The target is the DnaD N-terminal domain-containing protein from Gemella.

Target sequence: MININTNGLLIDTDFLMNYKKHNLSGEEALFLLQINYLTEQGKKLFSVNSFSAALDMTENEVFDKLNILLRKEVIKLSKDNRIYFTIFSNEGYYSLRELLKLVERVSSKVMTSKEIDIVTSWFDKKYTKAEIDEALSISTNINYVNGILNNKSIKEQNINYESDDNLGYDWFGR

Starting minibinder sequence: MTEIERYELQLRDLQIAILSVPREQYQTRNGDGALQAALEAMKQELQDEYERVERLLEAAEARQ

Backbone model:
Amino acid sequence: MININTNGLLIDTDFLMNYKKHNLSGEEALFLLQINYLTEQGKKLFSVNSFSAALDMTENEVFDKLNILLRKEVIKLSKDNRIYFTIFSNEGYYSLRELLKLVERVSSKVMTSKEIDIVTSWFDKKYTKAEIDEALSISTNINYVNGILNNKSIKEQNINYESDDNLGYDWFGR
Amino acid sequence: MTEIERYELQLRDLQIAILSVPREQYQTRNGDGALQAALEAMKQELQDEYERVERLLEAAEARQ
């Protein structure tokens, strides 16, 4: 019986084959995948005790491995005990559903069929999450974002700076 | 090394330091309550410093 649809972890093929690019040993890469699974990609709070129990490791071993991952910059910790997985931030691609939902939320409108076709082309062209997120941070105009993704030369045209708080707040994250 | 890169390294080192506190609290859990309180105060101090450096990074990024 294949459990692909109900249990297990989908692993990025590039990470599986190339984890040494992050200076990770095989044991360290496995631990990173295990905590990614146990936290549901960082959505769940973590505790050292829960990792210790689930992985049959001492709490000291869990602390040591977390420190190694922090030092190698493949994770960051939040104040509320969540793990942010930095190298899975290139987690490939949005699904089409995720992408359409994201663009609809950011643009605050119902997309026309033409706009849906444009956004679908981004999915078909395999633009990464990072590429799409960067382009959407520049503009919420779907045609302008499409130009950015396809052709970089539109980047030099006047990009909207308003809502810029001059104190540097939030433009970096939103 | 740039100012931004320096702050990013400081934040990484601060997270490592912050994680070491609960490890020390666990290892000394059966000991002196004054030590547990001191460790908690140190954790708060490190978290405050993390927030301060984080704001410095945000300001540096805004100047770029």

Every structure and outcome here comes from a computed prediction of the interface, with no affinity measured.

What happens when the binder's glutamine 15, on its first helix, is changed to leucine? The swap is expected to hurt, so the starting design remains the running best. Gln15 rests against the target's Lys76 and Leu77 and hydrogen-bonds to the Leu77 backbone. With leucine there, the binder cannot be placed on the target with confidence. A hydrocarbon side chain cannot make that hydrogen bond, which may be the reason.

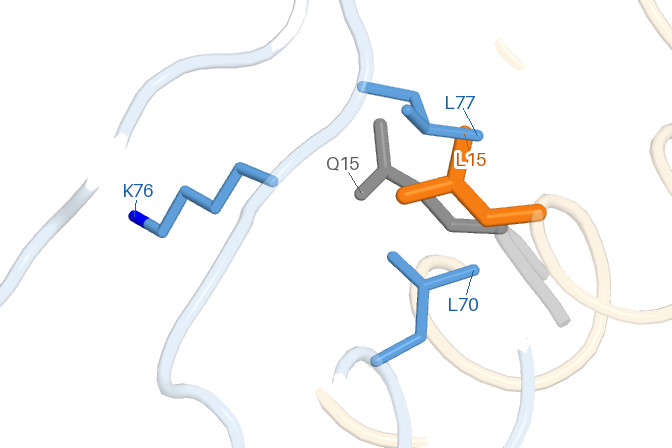
Glutamine 15 to leucine, with the old side chain in gray, the new one in orange, and the target's Leu70, Lys76 and Leu77 in blue. Only one of the repeated predictions is pictured each time, with dashes for its possible hydrogen bonds; the discussion ignores those that don't recur across predictions.

How does the binder respond to changing arginine 23 to lysine, further along the same helix? This is expected to hurt and is dropped. Arg23 lies against the target's Phe63 and forms a salt bridge with Asp64, whereas the variant has no reliable modelled position. Lysine keeps the positive charge, so arginine's longer reach or its flat guanidinium group probably matters too.

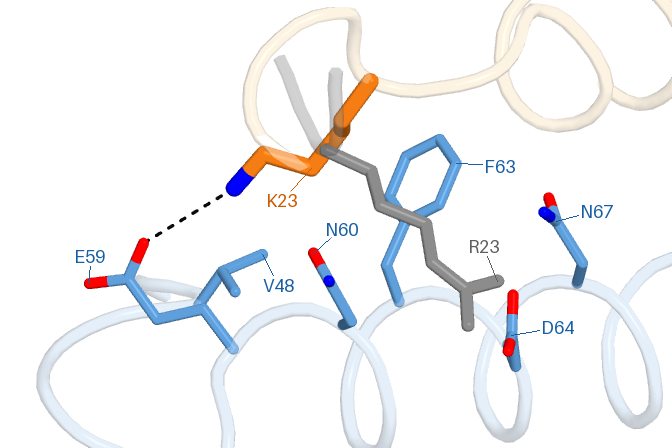
Arginine 23 to lysine, near the target's Asn60, Phe63 and Asp64.

What comes of swapping arginine 12 to methionine, isoleucine 16 to valine and alanine 62 to arginine together? Little change is expected, and the starting design stays. The binder shifts on the target. Its Met12 still touches the target's Arg71 and Glu73, but lacks arginine's hydrogen bond to the Arg71 backbone and salt bridge to Glu73. The shorter Val16 keeps contact with Arg71 and loses the target's Leu70. On the binder's second helix, Arg62 pairs with the target's Asp124, where alanine had no lasting contact. Gains and losses may cancel.

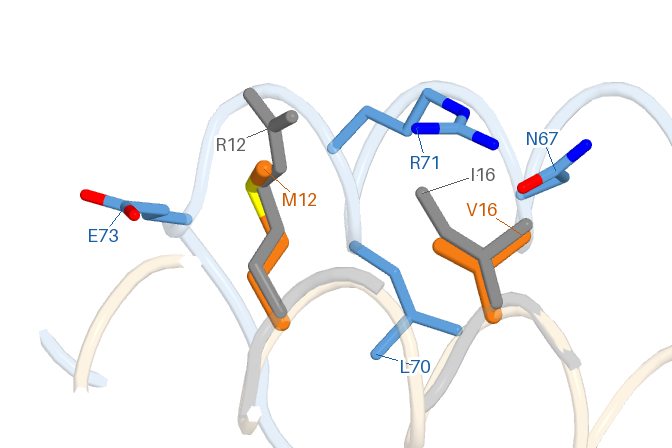
Arginine 12 to methionine and isoleucine 16 to valine, with the old binder overlaid on the new pose beside the target's Leu70, Arg71 and Glu73.

What does proline 22 to methionine do in the first helix? It is expected to help greatly, and this variant becomes the running best. Pro22 only grazes the target's Phe63, and Met22 makes similarly light contact with Phe46, Phe63 and Asn81. The binder settles differently, however, and its Tyr26 gains a hydrogen bond to the target's Glu59 and contact with Phe63. Proline lacks the backbone hydrogen that helical bonding uses, so removing it may let the helix fit the target better.

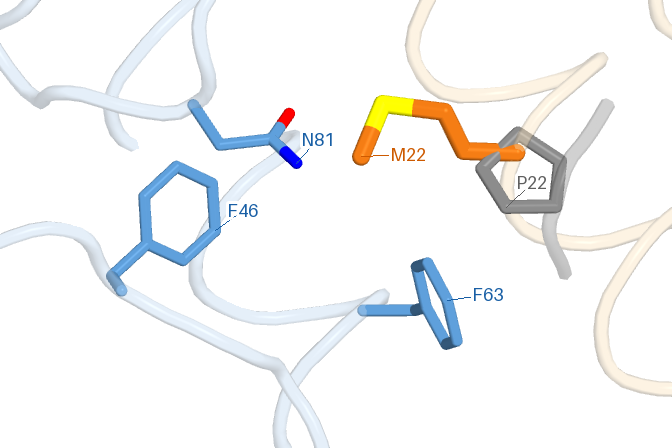
Proline 22 to methionine, beside the target's Phe46, Phe63 and Asn81.

How does a variant with glutamine 15 to phenylalanine, methionine 22 to histidine and arginine 23 to asparagine fare? The combination is expected to hurt badly and is set aside. No dependable arrangement of the complex emerges. Phenylalanine cannot supply Gln15's hydrogen bond to the target's Leu77 backbone, and the short, neutral asparagine cannot replace Arg23's salt bridge to the target's Asp64. With Met22 replaced as well, the blame cannot be divided.

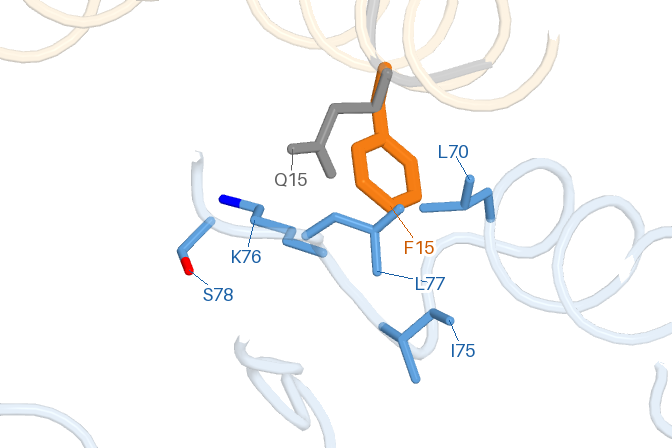
Glutamine 15 to phenylalanine, with the variant overlaid on the earlier pose near the target's Leu70, Lys76 and Leu77.

What is the effect of leucine 19 to glutamate, also on the first helix? Expect it to hurt severely; the running best keeps leucine. Leu19 nestles among the target's Phe63, Leu66, Asn67 and Leu70, a mostly hydrophobic patch, and the glutamate variant finds no convincing placement. The likely problem is the cost of taking a charged group out of water without an opposite charge to meet it.

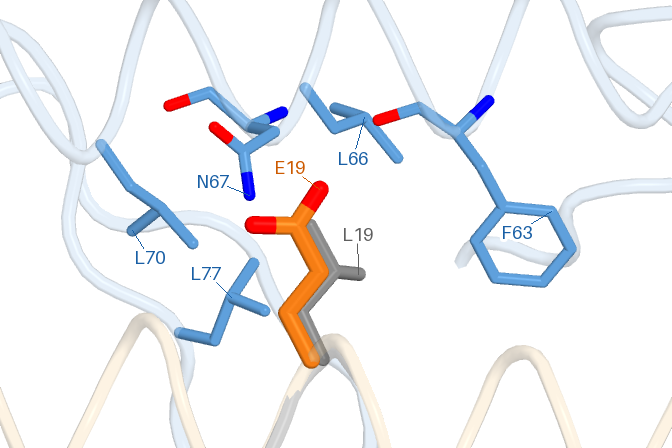
Leucine 19 to glutamate, with the variant overlaid on the earlier pose among the target's Phe63, Leu66, Asn67 and Leu70.

And methionine 22 to glutamate? This swap is expected to hurt, so Met22 stays. Glu22 sits against the target's Phe63, replacing methionine's light touches on Phe46, Phe63 and Asn81, and the binder's Arg23 loses a hydrogen bond to the target's Asn60. A carboxylate is probably a poorer neighbour for these aromatic rings than a nonpolar side chain.

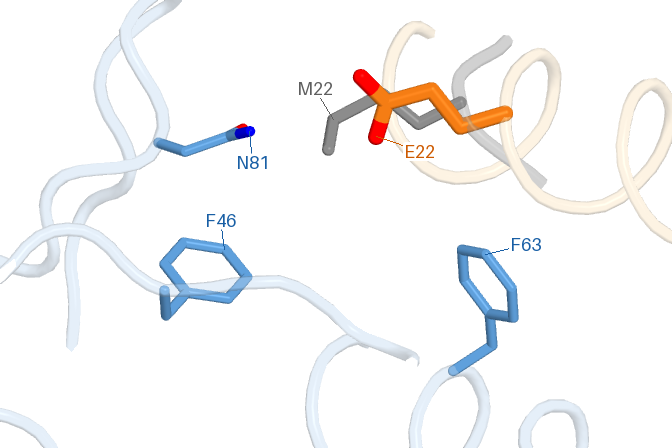
Methionine 22 to glutamate, with the target's Phe46, Phe63 and Asn81.

What follows from combining glutamine 15 to arginine, isoleucine 16 to valine and glutamate 51 to lysine? Together they are expected to hurt a great deal, and the variant is discarded. Its position on the target is uncertain. In the running best, Gln15 lies by the target's Lys76, Ile16 meets Leu70 and Arg71, and Glu51 on the second helix forms a salt bridge with the target's Lys79. New positive charges near those lysines could be repelled, though no swap is tested alone.

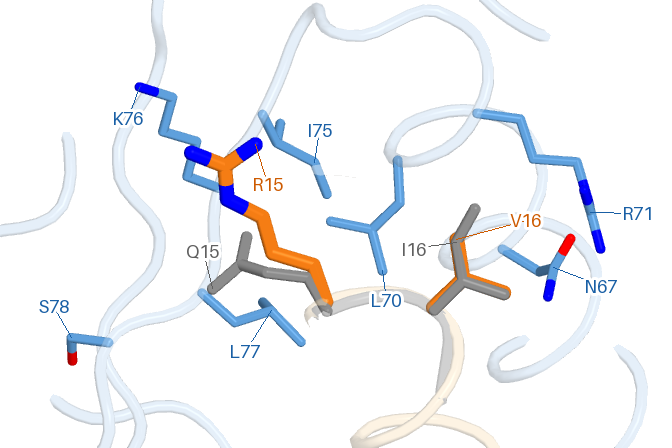
Glutamine 15 to arginine and isoleucine 16 to valine, with the variant overlaid on the earlier pose by the target's Leu70, Arg71, Lys76 and Leu77.

Where do arginine 12 to asparagine, leucine 19 to methionine and arginine 23 to tryptophan lead? They are expected to hurt considerably and are not kept. Asn12 hydrogen-bonds to the target's Leu70 backbone, Met19 stays in the hydrophobic patch, and Trp23 spreads over the target's Val48, Glu59, Asn60 and Phe63. The arginines' salt bridges to Glu73 and Asp64 disappear, as does the contact between the binder's Tyr26 and Phe63. Such losses seem to outweigh new links from the binder's Asp13 and Lys43 to the target's Arg71 and Asn81.

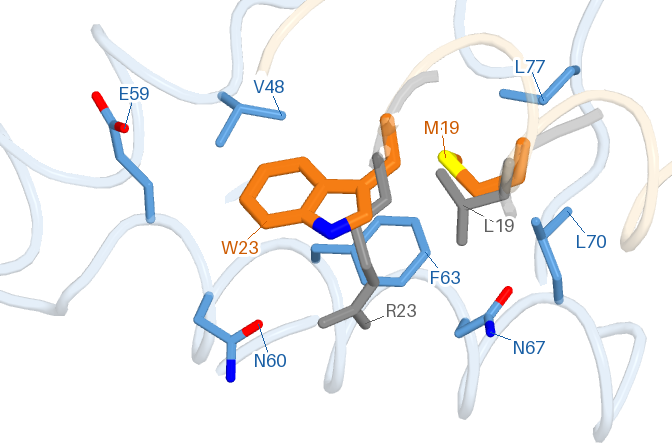
Leucine 19 to methionine and arginine 23 to tryptophan, near the target's Val48, Asn60, Phe63 and Leu70.

What about isoleucine 16 to histidine on its own? It is expected to hurt sharply, leaving the running best unchanged. His16 touches the target's Leu70 and Arg71, as isoleucine does, and adds a hydrogen bond to Asn67. Nearby, though, the binder's Arg12 loses its hold on Arg71, and Gln15 no longer nestles against the target's Leu77. The polar ring may gain its bond at the cost of its neighbours' fit.

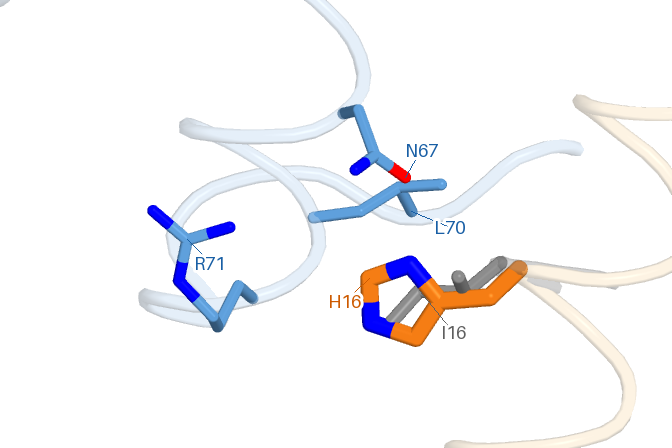
Isoleucine 16 to histidine, beside the target's Asn67, Leu70 and Arg71.

How does tyrosine 26 to isoleucine, in the first helix, turn out? It is expected to make no real difference and is not adopted. Tyr26 hydrogen-bonds to the target's Glu59 and leans on Glu59 and Phe63. Ile26 gives up that bond and meets the target's Val48 and Phe63. Compensation may come from the binder's Met22, which closes on Phe63, and its Arg29, which forms a salt bridge with Glu59.

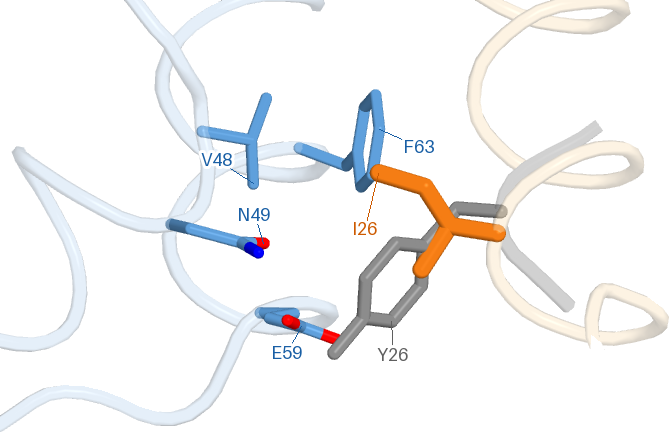
Tyrosine 26 to isoleucine, among the target's Val48, Glu59 and Phe63.

What does arginine 23 to methionine bring? The swap is expected to hurt heavily, and arginine is retained. Met23 preserves contact with the target's Phe63 but makes neither the hydrogen bond to Asn60 nor the salt bridge to Asp64. Taken with the lysine variant, this suggests that neither nonpolar contact nor positive charge is enough to stand in for arginine here.

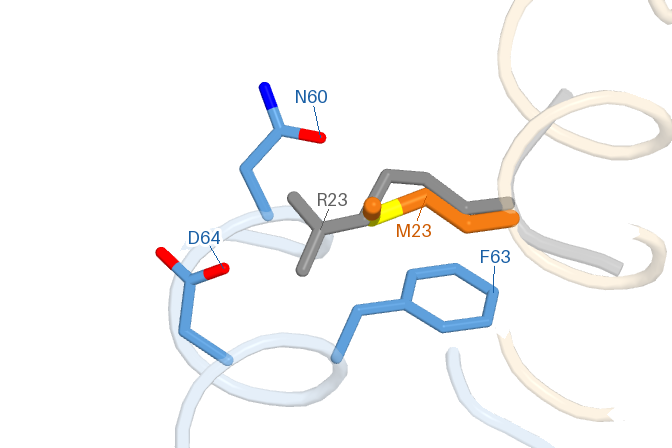
Arginine 23 to methionine, facing the target's Asn60, Phe63 and Asp64.

What results from isoleucine 16 to valine, tyrosine 26 to histidine and glutamine 27 to phenylalanine? This variant is expected to help, and all three swaps enter the running best. Where Gln27 only brushes the target's Asn60, Phe27 lies across Glu59, Asn60 and Phe63. His26 preserves tyrosine's contacts, including the Glu59 hydrogen bond, while Val16 keeps the target's Arg71 and lets go of Leu70. The binder's Arg23 also gains a hydrogen bond to the Asn60 backbone. The broad ring at 27 is a plausible contributor, but its share is not isolated.

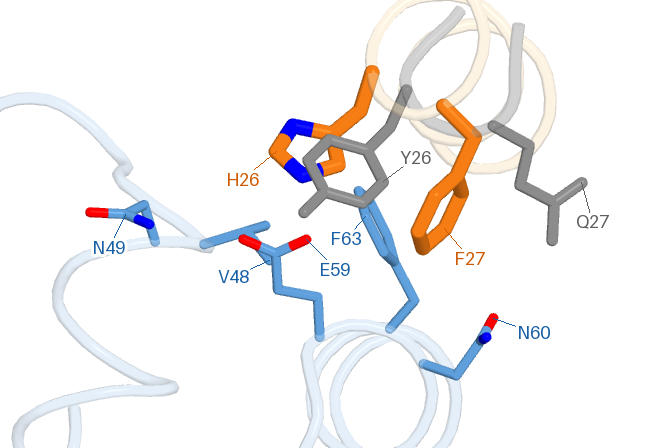
Tyrosine 26 to histidine and glutamine 27 to phenylalanine, by the target's Glu59, Asn60 and Phe63.

How do leucine 19 to valine, arginine 23 to leucine and lysine 43 to methionine affect this design? They are expected to hurt substantially, and none is carried forward. The modelled complex is too uncertain to read for contacts. Valine may be too short for the patch that Leu19 fills, and leucine cannot make Arg23's polar links to the target's Asn60 and Asp64. Lys43, on the second helix, only skims the target's Asn81, making it a less obvious suspect.

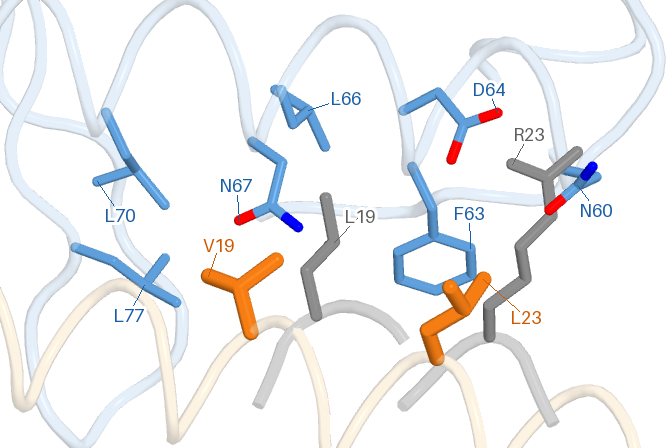
Leucine 19 to valine and arginine 23 to leucine, near the target's Asn60, Phe63, Asp64 and Leu70.

What happens with glutamate 58 to aspartate on the second helix? It is expected neither to help nor to hurt, so Glu58 remains. Neither side chain has a lasting contact with the target, which probably explains why shortening it while keeping its charge matters so little.

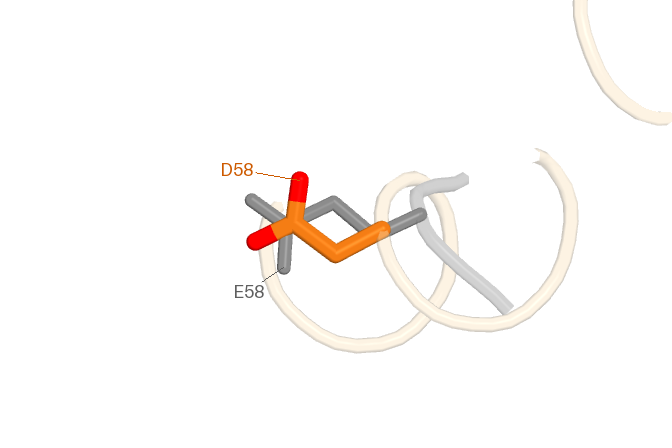
Glutamate 58 to aspartate, with no target residue close enough to be drawn.

What does glutamine 47 to phenylalanine do on that same helix? This swap is expected to help and joins the running best. Gln47 touches only the target's Lys79, whereas Phe47 covers Leu77, Ser78 and Lys79, where a strand runs into a loop. The ring's wider nonpolar surface appears to outweigh the loss of the hydrogen bond from the binder's Arg12 to the target's Arg71 backbone.

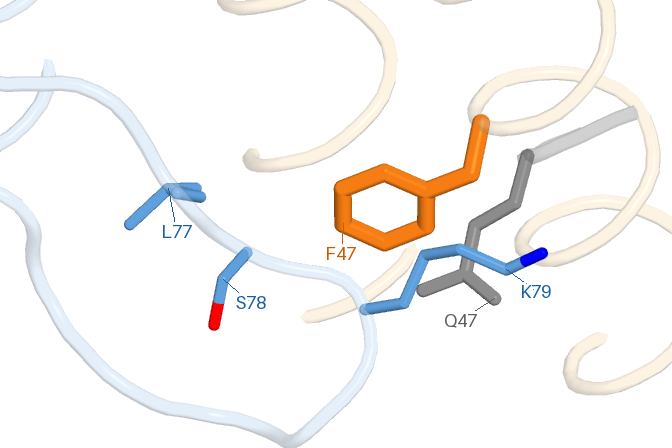
Glutamine 47 to phenylalanine, alongside the target's Leu77, Ser78 and Lys79.

How does a variant with arginine 12 to glutamine, valine 16 to tryptophan and glutamate 61 to glutamine compare? It is expected to hurt and is left behind. Arg12 rests on the target's Arg71 and Glu73, despite sharing Arg71's charge, while Gln12 hydrogen-bonds to Glu73 instead. Trp16, like valine, touches only Arg71, and position 61 makes no stable contact either way. The binder's Arg23 loses its bond to the target's Asn60 backbone, but the contacts do not reveal which swap is responsible.

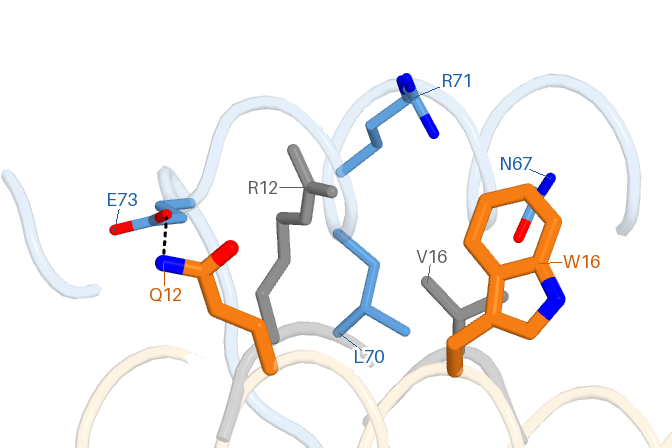
Arginine 12 to glutamine and valine 16 to tryptophan, near the target's Leu70, Arg71 and Glu73.

The best design overall carries Val16, Met22, His26, Phe27 and Phe47, and its confidently predicted interface ranks far above that of the start.

Its sequence is: MTEIERYELQLRDLQVAILSVMREQHFTRNGDGALQAALEAMKQELFDEYERVERLLEAAEARQ

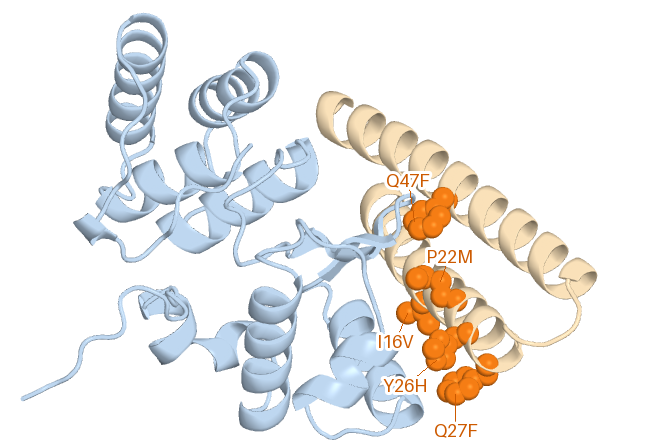
The whole final complex, with the target in pale blue, the binder in pale orange and side chains that differ from the start as orange spheres.

The predictions favor a binder whose first helix carries most of the interface. They favor glutamine at 15 to bond with the target's Leu77 backbone, leucine at 19 to fill the patch around Phe63, Leu66 and Leu70, and arginine at 23 to engage Asn60, Phe63 and Asp64. Methionine suits position 22, beside the target's Phe46. Position 26 tolerates either a hydrogen-bonding ring or isoleucine, and the better designs have isoleucine or valine at 16.

Aromatic coverage is favored at binder position 47, over the target's Leu77 to Lys79, and possibly at 27, by Phe63. The best design also meets the target's Lys79 with the acidic Asp48 and Glu51, and its Lys76 with Tyr50, though none of these is tested alone. In the binder, the predictions argue against proline at 22, glutamate at 19 or 22, histidine at 16, and giving up Gln15 or Arg23, even for a swap as conservative as arginine to lysine.